# Side-chain swaps in a nanobody against molybdopterin synthase sulfur carrier subunit

The target is a bacterial molybdopterin synthase sulfur carrier subunit.

Target sequence: MTQLNLLGPAREAAGIGRVEVSGETVGEILDAAAERYGTEFARVLARSQVWVNSEPASRDSRVGPQDEVSVLPPVSGGCAEEPSVRSSIA

Starting nanobody, numbered sequentially along the chain: EVQLVESGGGLVQAGGSLRLSCAASGFIIAYARMGWYRQAPGKQRVVVASISSSGTTYYPDSVKGRFTISRDNAKNTVYLQMNSLKPEDTAVYYCAKHSAIDPNRIHWGQGTQVTVSS

Predicted starting complex, target first:
Amino acid sequence: MTQLNLLGPAREAAGIGRVEVSGETVGEILDAAAERYGTEFARVLARSQVWVNSEPASRDSRVGPQDEVSVLPPVSGGCAEEPSVRSSIA
Amino acid sequence: EVQLVESGGGLVQAGGSLRLSCAASGFIIAYARMGWYRQAPGKQRVVVASISSSGTTYYPDSVKGRFTISRDNAKNTVYLQMNSLKPEDTAVYYCAKHSAIDPNRIHWGQGTQVTVSS
Repeated sequence: MTQLNLLGPAREAAGIGRVEVSGETVGEILDAAAERYGTEFARVLARSQVWVNSEPASRDSRVGPQDEVSVLPPVSGGCAEEPSVRSSIA
Repeated sequence: EVQLVESGGGLVQAGGSLRLSCAASGFIIAYARMGWYRQAPGKQRVVVASISSSGTTYYPDSVKGRFTISRDNAKNTVYLQMNSLKPEDTAVYYCAKHSAIDPNRIHWGQGTQVTVSS
């Protein structure tokens, strides 16, 4: 089980800010979370940065029970949800 | 509710090609392992292609080099390009979503018939 930290809109979409999720890679953790918390959460996740232990991570990054995976949505300004916002997605 | 709707099946002559489509709703395919299975009359349903959420593909030897799974995340749709078709490829083809939480759970589409004549 790996700790998943959900911030901002990701926390709002999931209804929880910290949860333990099973998986050996970041990708597996994110896939399980997307299935568990539904389509709104998955859309927020798609435009979010993902970190492991305070460093950017890829879906292939391996994780263990001592690691923390954090989902960091774009900083709010009312623009993060509009296609015309031209926001960057990690 | 997870729904998978296959299309693109039909009758084709040996050596021909078909492209199957699977329109998904109720989940985002970018975070799911998707697959194509087939079931010939009197046979078990078997995998012919899969694609992980990371884009890694798998094919059994019987179709490798002839079949290609792909996806369009913007359309939430998975495809199976089938080339150099043989009569042995005649089957009902099913789109599948594999659960990321329960490895024994698969959501199935209704299936689409592919018939390859000699």

All structures and binding effects described here are predicted by a model, and none is an experimental measurement.

## Isoleucine 101 to valine

What does a shorter side chain do at this CDR3 position? The design is far less likely to bind than the starting baseline, by the model. Ile101 rests against the target's helical Ala32, Glu35 and Arg36, whereas the valine design has no reliable placement. Valine may be too short to cover that patch.

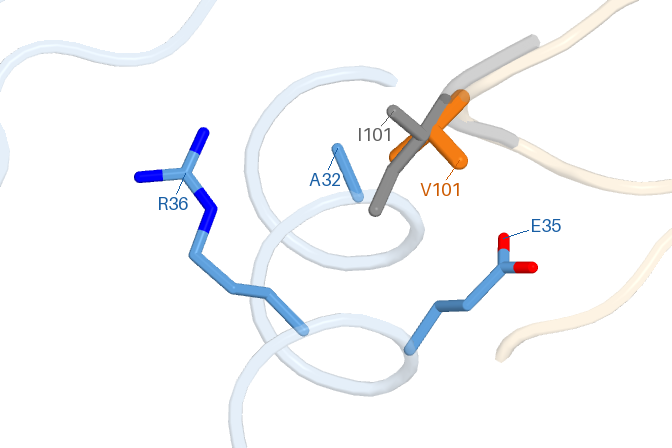
Isoleucine 101 to valine, with the old side chain gray, the new one orange, and target Ala32, Glu35 and Arg36 blue. Dashes in these pictures mark polar contacts in a single prediction; the text goes by what most predictions agree on, which may be fewer bonds.

## Serine 53 to lysine and serine 54 to leucine

How do two larger residues fare in CDR2? A much weaker binder is expected. Both serines hydrogen-bond to target Arg59, and Ser53 also to Asp31. With their hydroxyls gone, no dependable complex emerges, though either swap could be responsible.

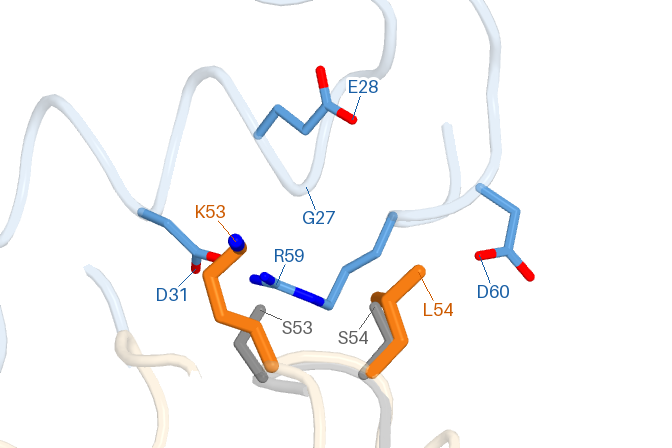
Serine 53 to lysine and serine 54 to leucine, overlaid on the baseline pose near target Asp31 and Arg59.

## Isoleucine 28 to serine and serine 53 to tryptophan

What if one side chain shrinks while another grows? The model finds binding far less likely. In the baseline, CDR1's Ile28 lies against target Thr39 and Ala42, while Ser53 bonds to Asp31 and Arg59. The new design's position is uncertain, perhaps through lost nonpolar contact, added bulk or both.

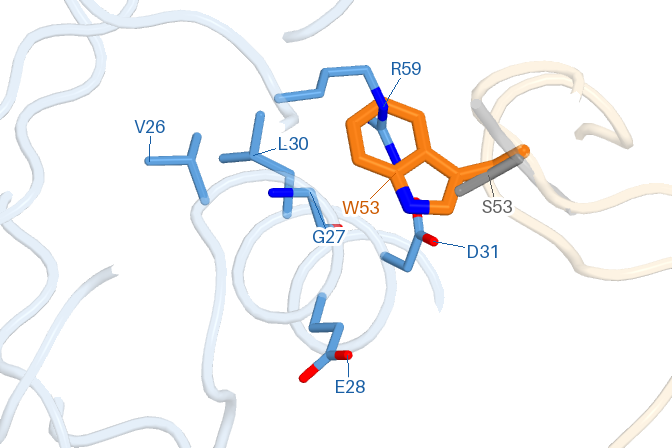
Serine 53 to tryptophan, overlaid on the baseline pose near target Gly27, Asp31 and Arg59.

## Isoleucine 28 to histidine

How does a polar ring compare with isoleucine? This design is expected to be a much weaker binder. No trustworthy arrangement replaces the contact with target Thr39 and Ala42, suggesting that this helical surface prefers an aliphatic partner.

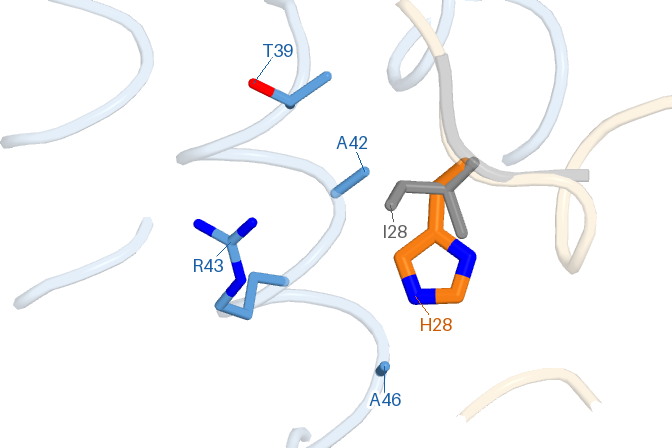
Isoleucine 28 to histidine beside target Thr39, Ala42, Arg43 and Ala46.

## Serine 53 to tyrosine

What happens when the hydroxyl sits on an aromatic ring? Binding becomes far less likely, by the model, which cannot settle on a complex. Tyrosine probably holds its hydroxyl too far out to reproduce serine's bonds to target Asp31 and Arg59.

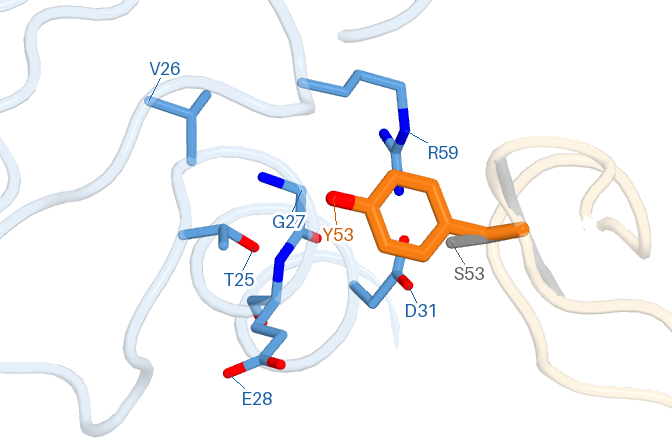
Serine 53 to tyrosine, overlaid on the baseline pose near target Gly27, Asp31 and Arg59.

## Serine 53 to lysine

What does lysine do here by itself? It yields what is expected to be a much weaker binder. Serine bridges target Asp31 and Arg59, but the lysine design finds no convincing fit. Although lysine could attract the aspartate, its length and the nearby positive arginine may outweigh that.

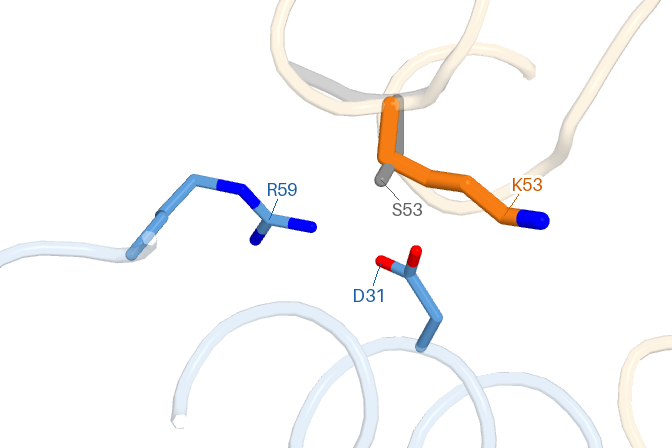
Serine 53 to lysine, overlaid on the baseline pose near target Asp31 and Arg59.

## Phenylalanine 27 to glutamine and lysine 97 to arginine

How does a polar CDR1 residue combine with a different CDR3 cation? The model rates the design far less likely to bind. Phe27 only grazes target Thr39, while Lys97 forms a salt bridge with Glu35. Arginine keeps the charge, yet the complex becomes uncertain, and the two swaps' effects cannot be separated.

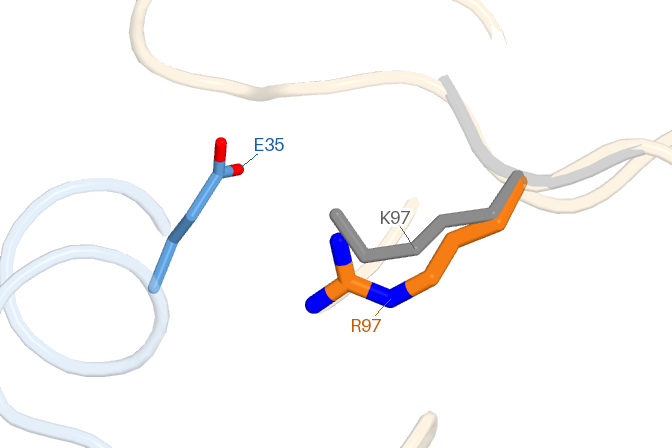
Lysine 97 to arginine, overlaid on the baseline pose near target Glu35.

## Serine 99 to tyrosine

What comes of enlarging this CDR3 residue? The expectation is a much weaker binder. Ser99 hydrogen-bonds to target Glu35, and the tyrosine design cannot be placed with confidence. That bond may depend on a short side chain.

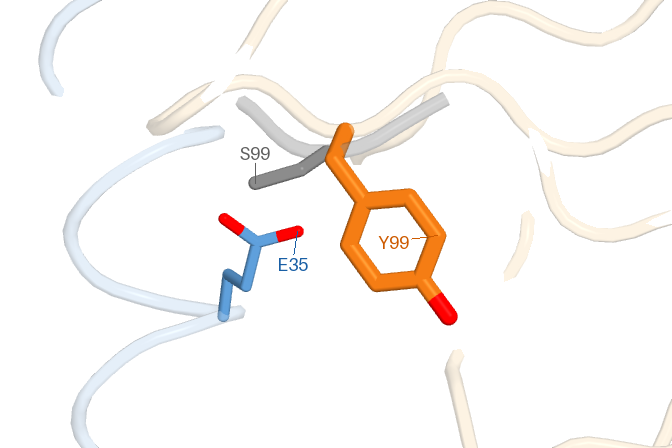
Serine 99 to tyrosine beside target Glu35.

## Isoleucine 101 to leucine

Does moving the side chain's branch matter? The design is about as likely to bind as before, by the model, so the baseline keeps isoleucine. Leucine covers the same target residues, Ala32, Glu35 and Arg36. Taken with valine, this suggests that size matters more here than branching.

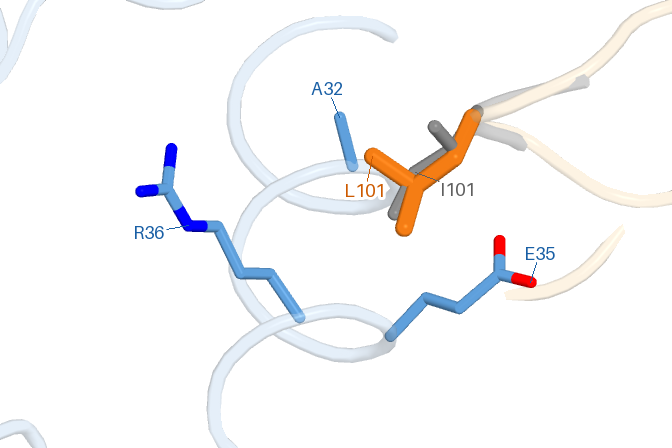
Isoleucine 101 to leucine beside target Ala32, Glu35 and Arg36.

## Isoleucine 28 to glutamate and serine 53 to aspartate

What do two negative charges bring? They are expected to make a much weaker binder, with no clear bound position. Glutamate puts charge where isoleucine meets target Thr39 and Ala42, and aspartate may repel serine's partner Asp31 despite the nearby Arg59. Either could explain the result.

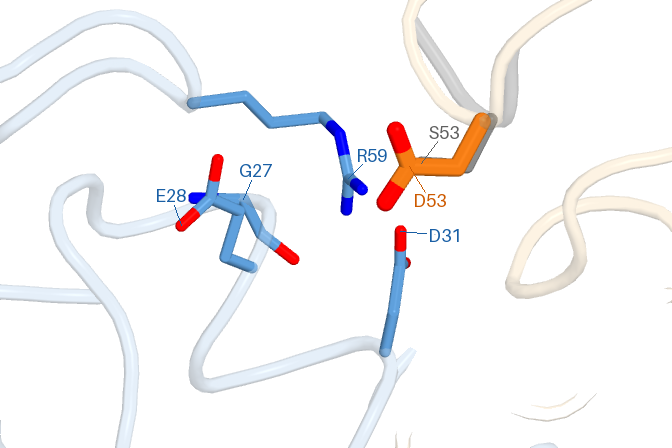
Serine 53 to aspartate, overlaid on the baseline pose near target Glu28, Asp31 and Arg59.

## Tyrosine 31 to phenylalanine

What is the effect of removing this CDR1 hydroxyl? The design is expected to be a much stronger binder and becomes the baseline. The ring still nestles against target Asp31, Ala34, Ala42, Leu45 and Ala46, but the hydrogen bond to the Ala46 backbone is gone. In this largely nonpolar site, the bond may not repay the cost of taking a hydroxyl out of water.

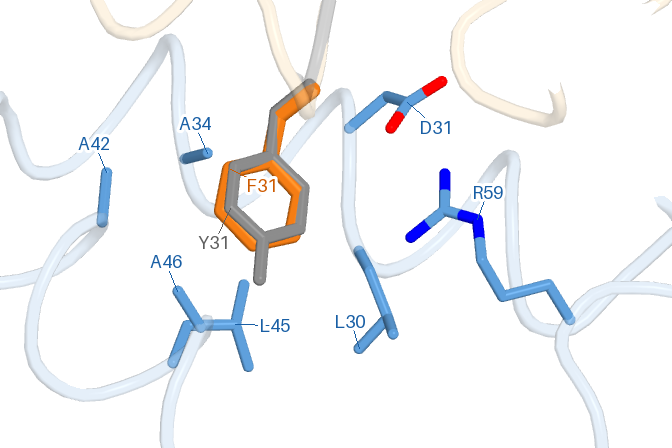
Tyrosine 31 to phenylalanine among target Asp31, Ala34, Ala42, Leu45 and Ala46.

## Serine 53 to lysine, alongside Phe31

How does lysine fare on this baseline? Again the model makes binding far less likely. Serine's bonds to target Asp31 and Arg59 give way to an unresolved complex, so Phe31 apparently cannot offset a long, charged residue here.

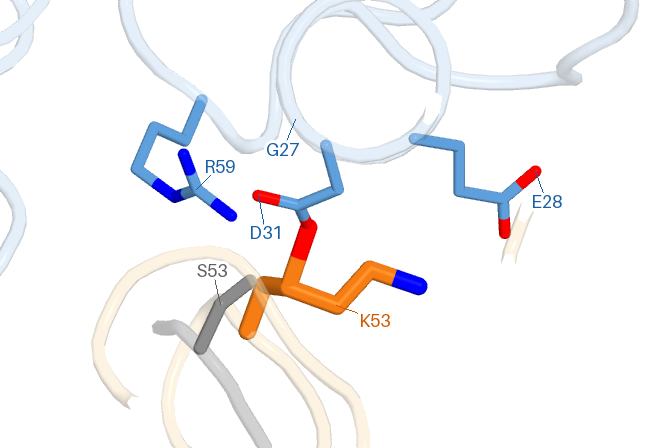
Serine 53 to lysine beside target Gly27, Glu28, Asp31 and Arg59.

## Isoleucine 28 to leucine

What does a different nonpolar shape do in CDR1? A stronger binder is expected, and Leu28 joins Phe31 in the baseline. Isoleucine by now lies against only target Ala42, whereas leucine also reaches Arg43. Branching farther from the backbone may suit this stretch of helix.

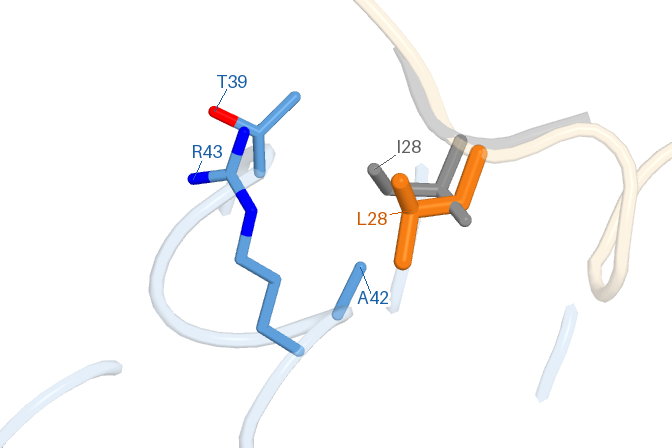
Isoleucine 28 to leucine beside target Thr39, Ala42 and Arg43.

## Alanine 100 to leucine and isoleucine 101 to proline

How does CDR3 respond to neighboring swaps? By the model, the design is far less likely to bind. Ala100 sits against target Asp31 and Ala32 and bonds to Glu35 through its backbone, while Ile101 covers Ala32, Glu35 and Arg36. No reliable fit remains. Leucine might crowd the helix, or proline might distort the loop.

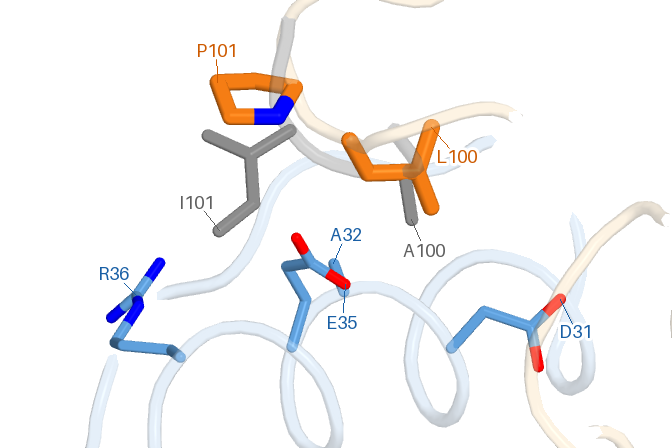
Alanine 100 to leucine and isoleucine 101 to proline beside target Asp31, Ala32, Glu35 and Arg36.

## Phenylalanine 27 to threonine and serine 54 to tyrosine

What if CDR1 gives up a ring and CDR2 takes one on? The result is expected to be a much weaker binder. Ser54 now rests against target Arg59, whereas Tyr54 meets Gly27, Arg59 and Asp60 and hydrogen-bonds to Thr25. The binder's Ala30 backbone also gains a bond to Arg59.

However, Thr27 lacks phenylalanine's faint contact with target Thr39, Lys97 loses its salt bridge to Glu35, and Ile101 leaves target Ala32. The added contacts seem not to compensate for a loosened CDR3.

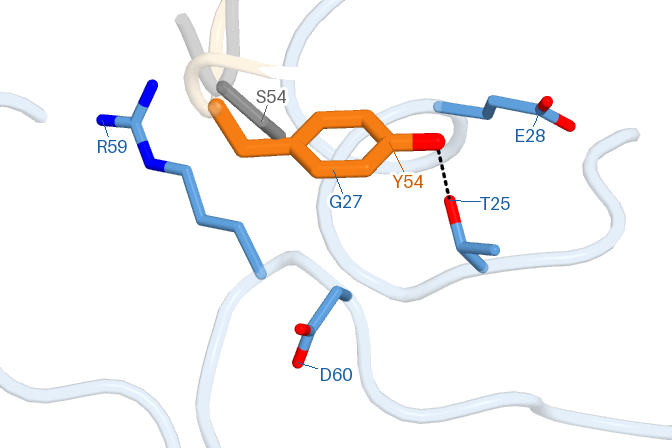
Serine 54 to tyrosine beside target Thr25, Gly27, Arg59 and Asp60.

## Serine 53 to histidine and isoleucine 101 to histidine

How does histidine fare in both loops? Binding is far less likely, by the model, and the placement is doubtful. In this baseline, Ser53 bonds to target Asp31 and Ile101 lies along Ala32, Glu35 and Arg36. Histidine may be too large for the first site or too polar for the second.

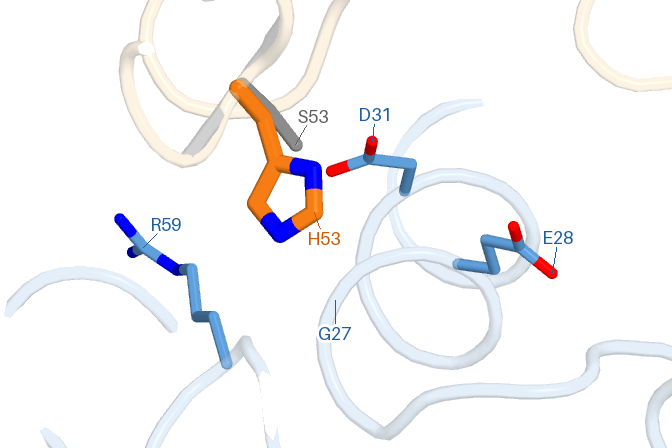
Serine 53 to histidine, overlaid on the baseline pose near target Asp31 and Arg59.

## Glycine 26 to lysine and alanine 32 to valine

What follows from enlarging two CDR1 residues? The design is expected to be a much weaker binder. The binder's Gly26 and Ala32 only brush target Thr39 and Asp31, respectively. Lys26 gains a backbone hydrogen bond to Thr39, while Val32 makes no lasting contact. The salt bridge from Lys97 to target Glu35 disappears again, which may explain the decline.

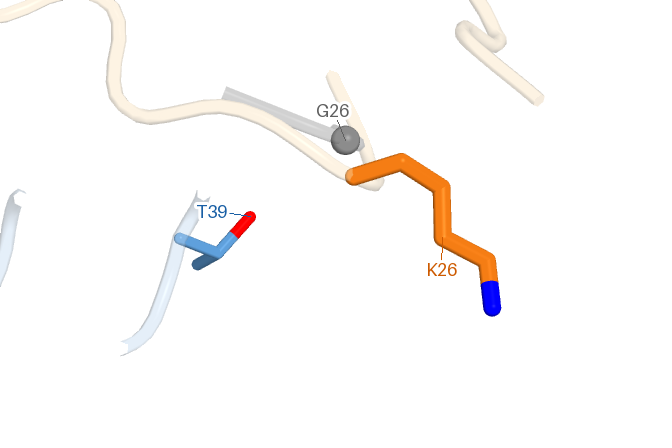
Glycine 26 to lysine beside target Thr39.

## Phenylalanine 27 to arginine

What does a positive charge do in place of this ring? The model judges binding far less likely and offers no firm complex. Phe27 hardly meets target Thr39, so contacts do not explain the result. The ring may instead support the shape of CDR1.

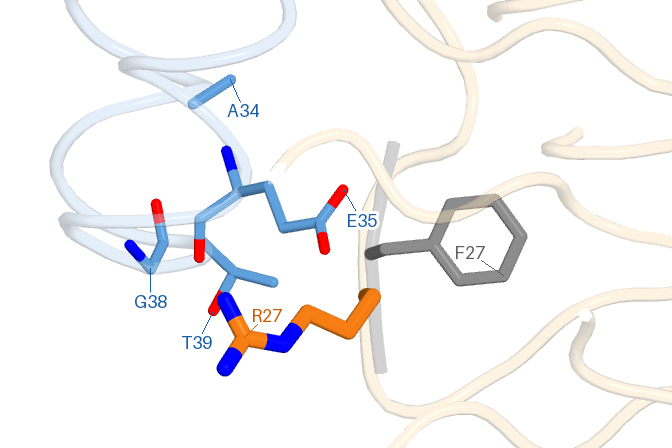
Phenylalanine 27 to arginine, overlaid on the baseline pose near target Glu35 and Thr39.

## Alanine 30 to leucine and arginine 33 to lysine

How do a larger nonpolar residue and a different cation combine in CDR1? This design is expected to be a stronger binder and becomes the baseline. Ala30 skims target Asp31 and Arg59, whereas leucine settles against Ala46. Neither Arg33 nor Lys33 contacts the target consistently. The leucine contact is a plausible cause, but neither swap is tested alone.

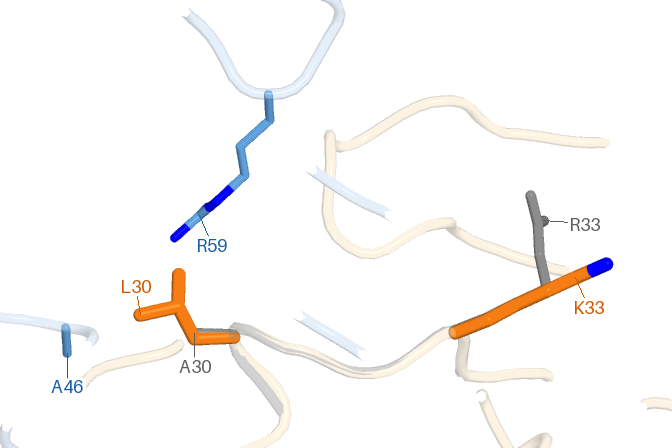
Alanine 30 to leucine and arginine 33 to lysine, with target Ala46 and Arg59.

## What this target wants from a binder

The best design overall carries isoleucine 28 to leucine, alanine 30 to leucine, tyrosine 31 to phenylalanine and arginine 33 to lysine. It is expected to be a much stronger binder than the starting nanobody, and its interface is modelled with confidence.

Final sequence: EVQLVESGGGLVQAGGSLRLSCAASGFLILFAKMGWYRQAPGKQRVVVASISSSGTTYYPDSVKGRFTISRDNAKNTVYLQMNSLKPEDTAVYYCAKHSAIDPNRIHWGQGTQVTVSS

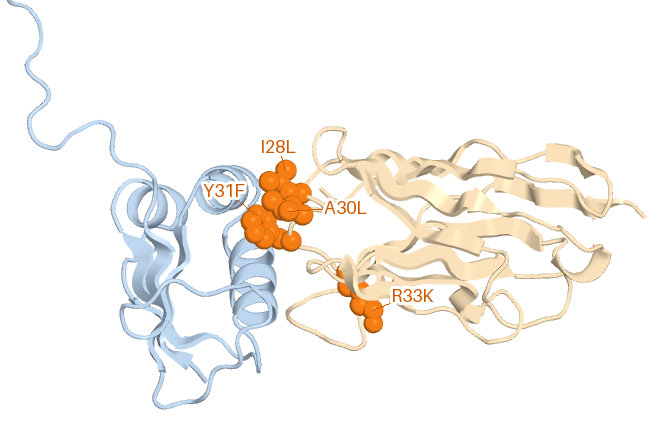
The final complex, with the target pale blue, the binder pale orange and the swapped side chains as orange spheres.

The predictions favor nonpolar CDR1 side chains against the target's helices. Phe31, a ring without a hydroxyl, sits among target Leu30, Asp31, Ala34, Ala42, Leu45 and Ala46. Leu28 covers target Ala42 and Arg43, and the binder's Leu30, supported only in combination with Lys33, meets Ala46.

They also favor keeping the polar contacts: a small Ser53 bonded to target Asp31, and Lys97, Ser99 and the Ala100 backbone gathered around target Glu35. Beside them, binder position 101 is best filled by isoleucine or leucine.

In the binder, the predictions argue against bulky or charged residues at 53, tyrosine at 99, valine at 101, polar residues at 28 and replacing Phe27. New contacts elsewhere appear to be a poor trade when the salt bridge to target Glu35 is lost.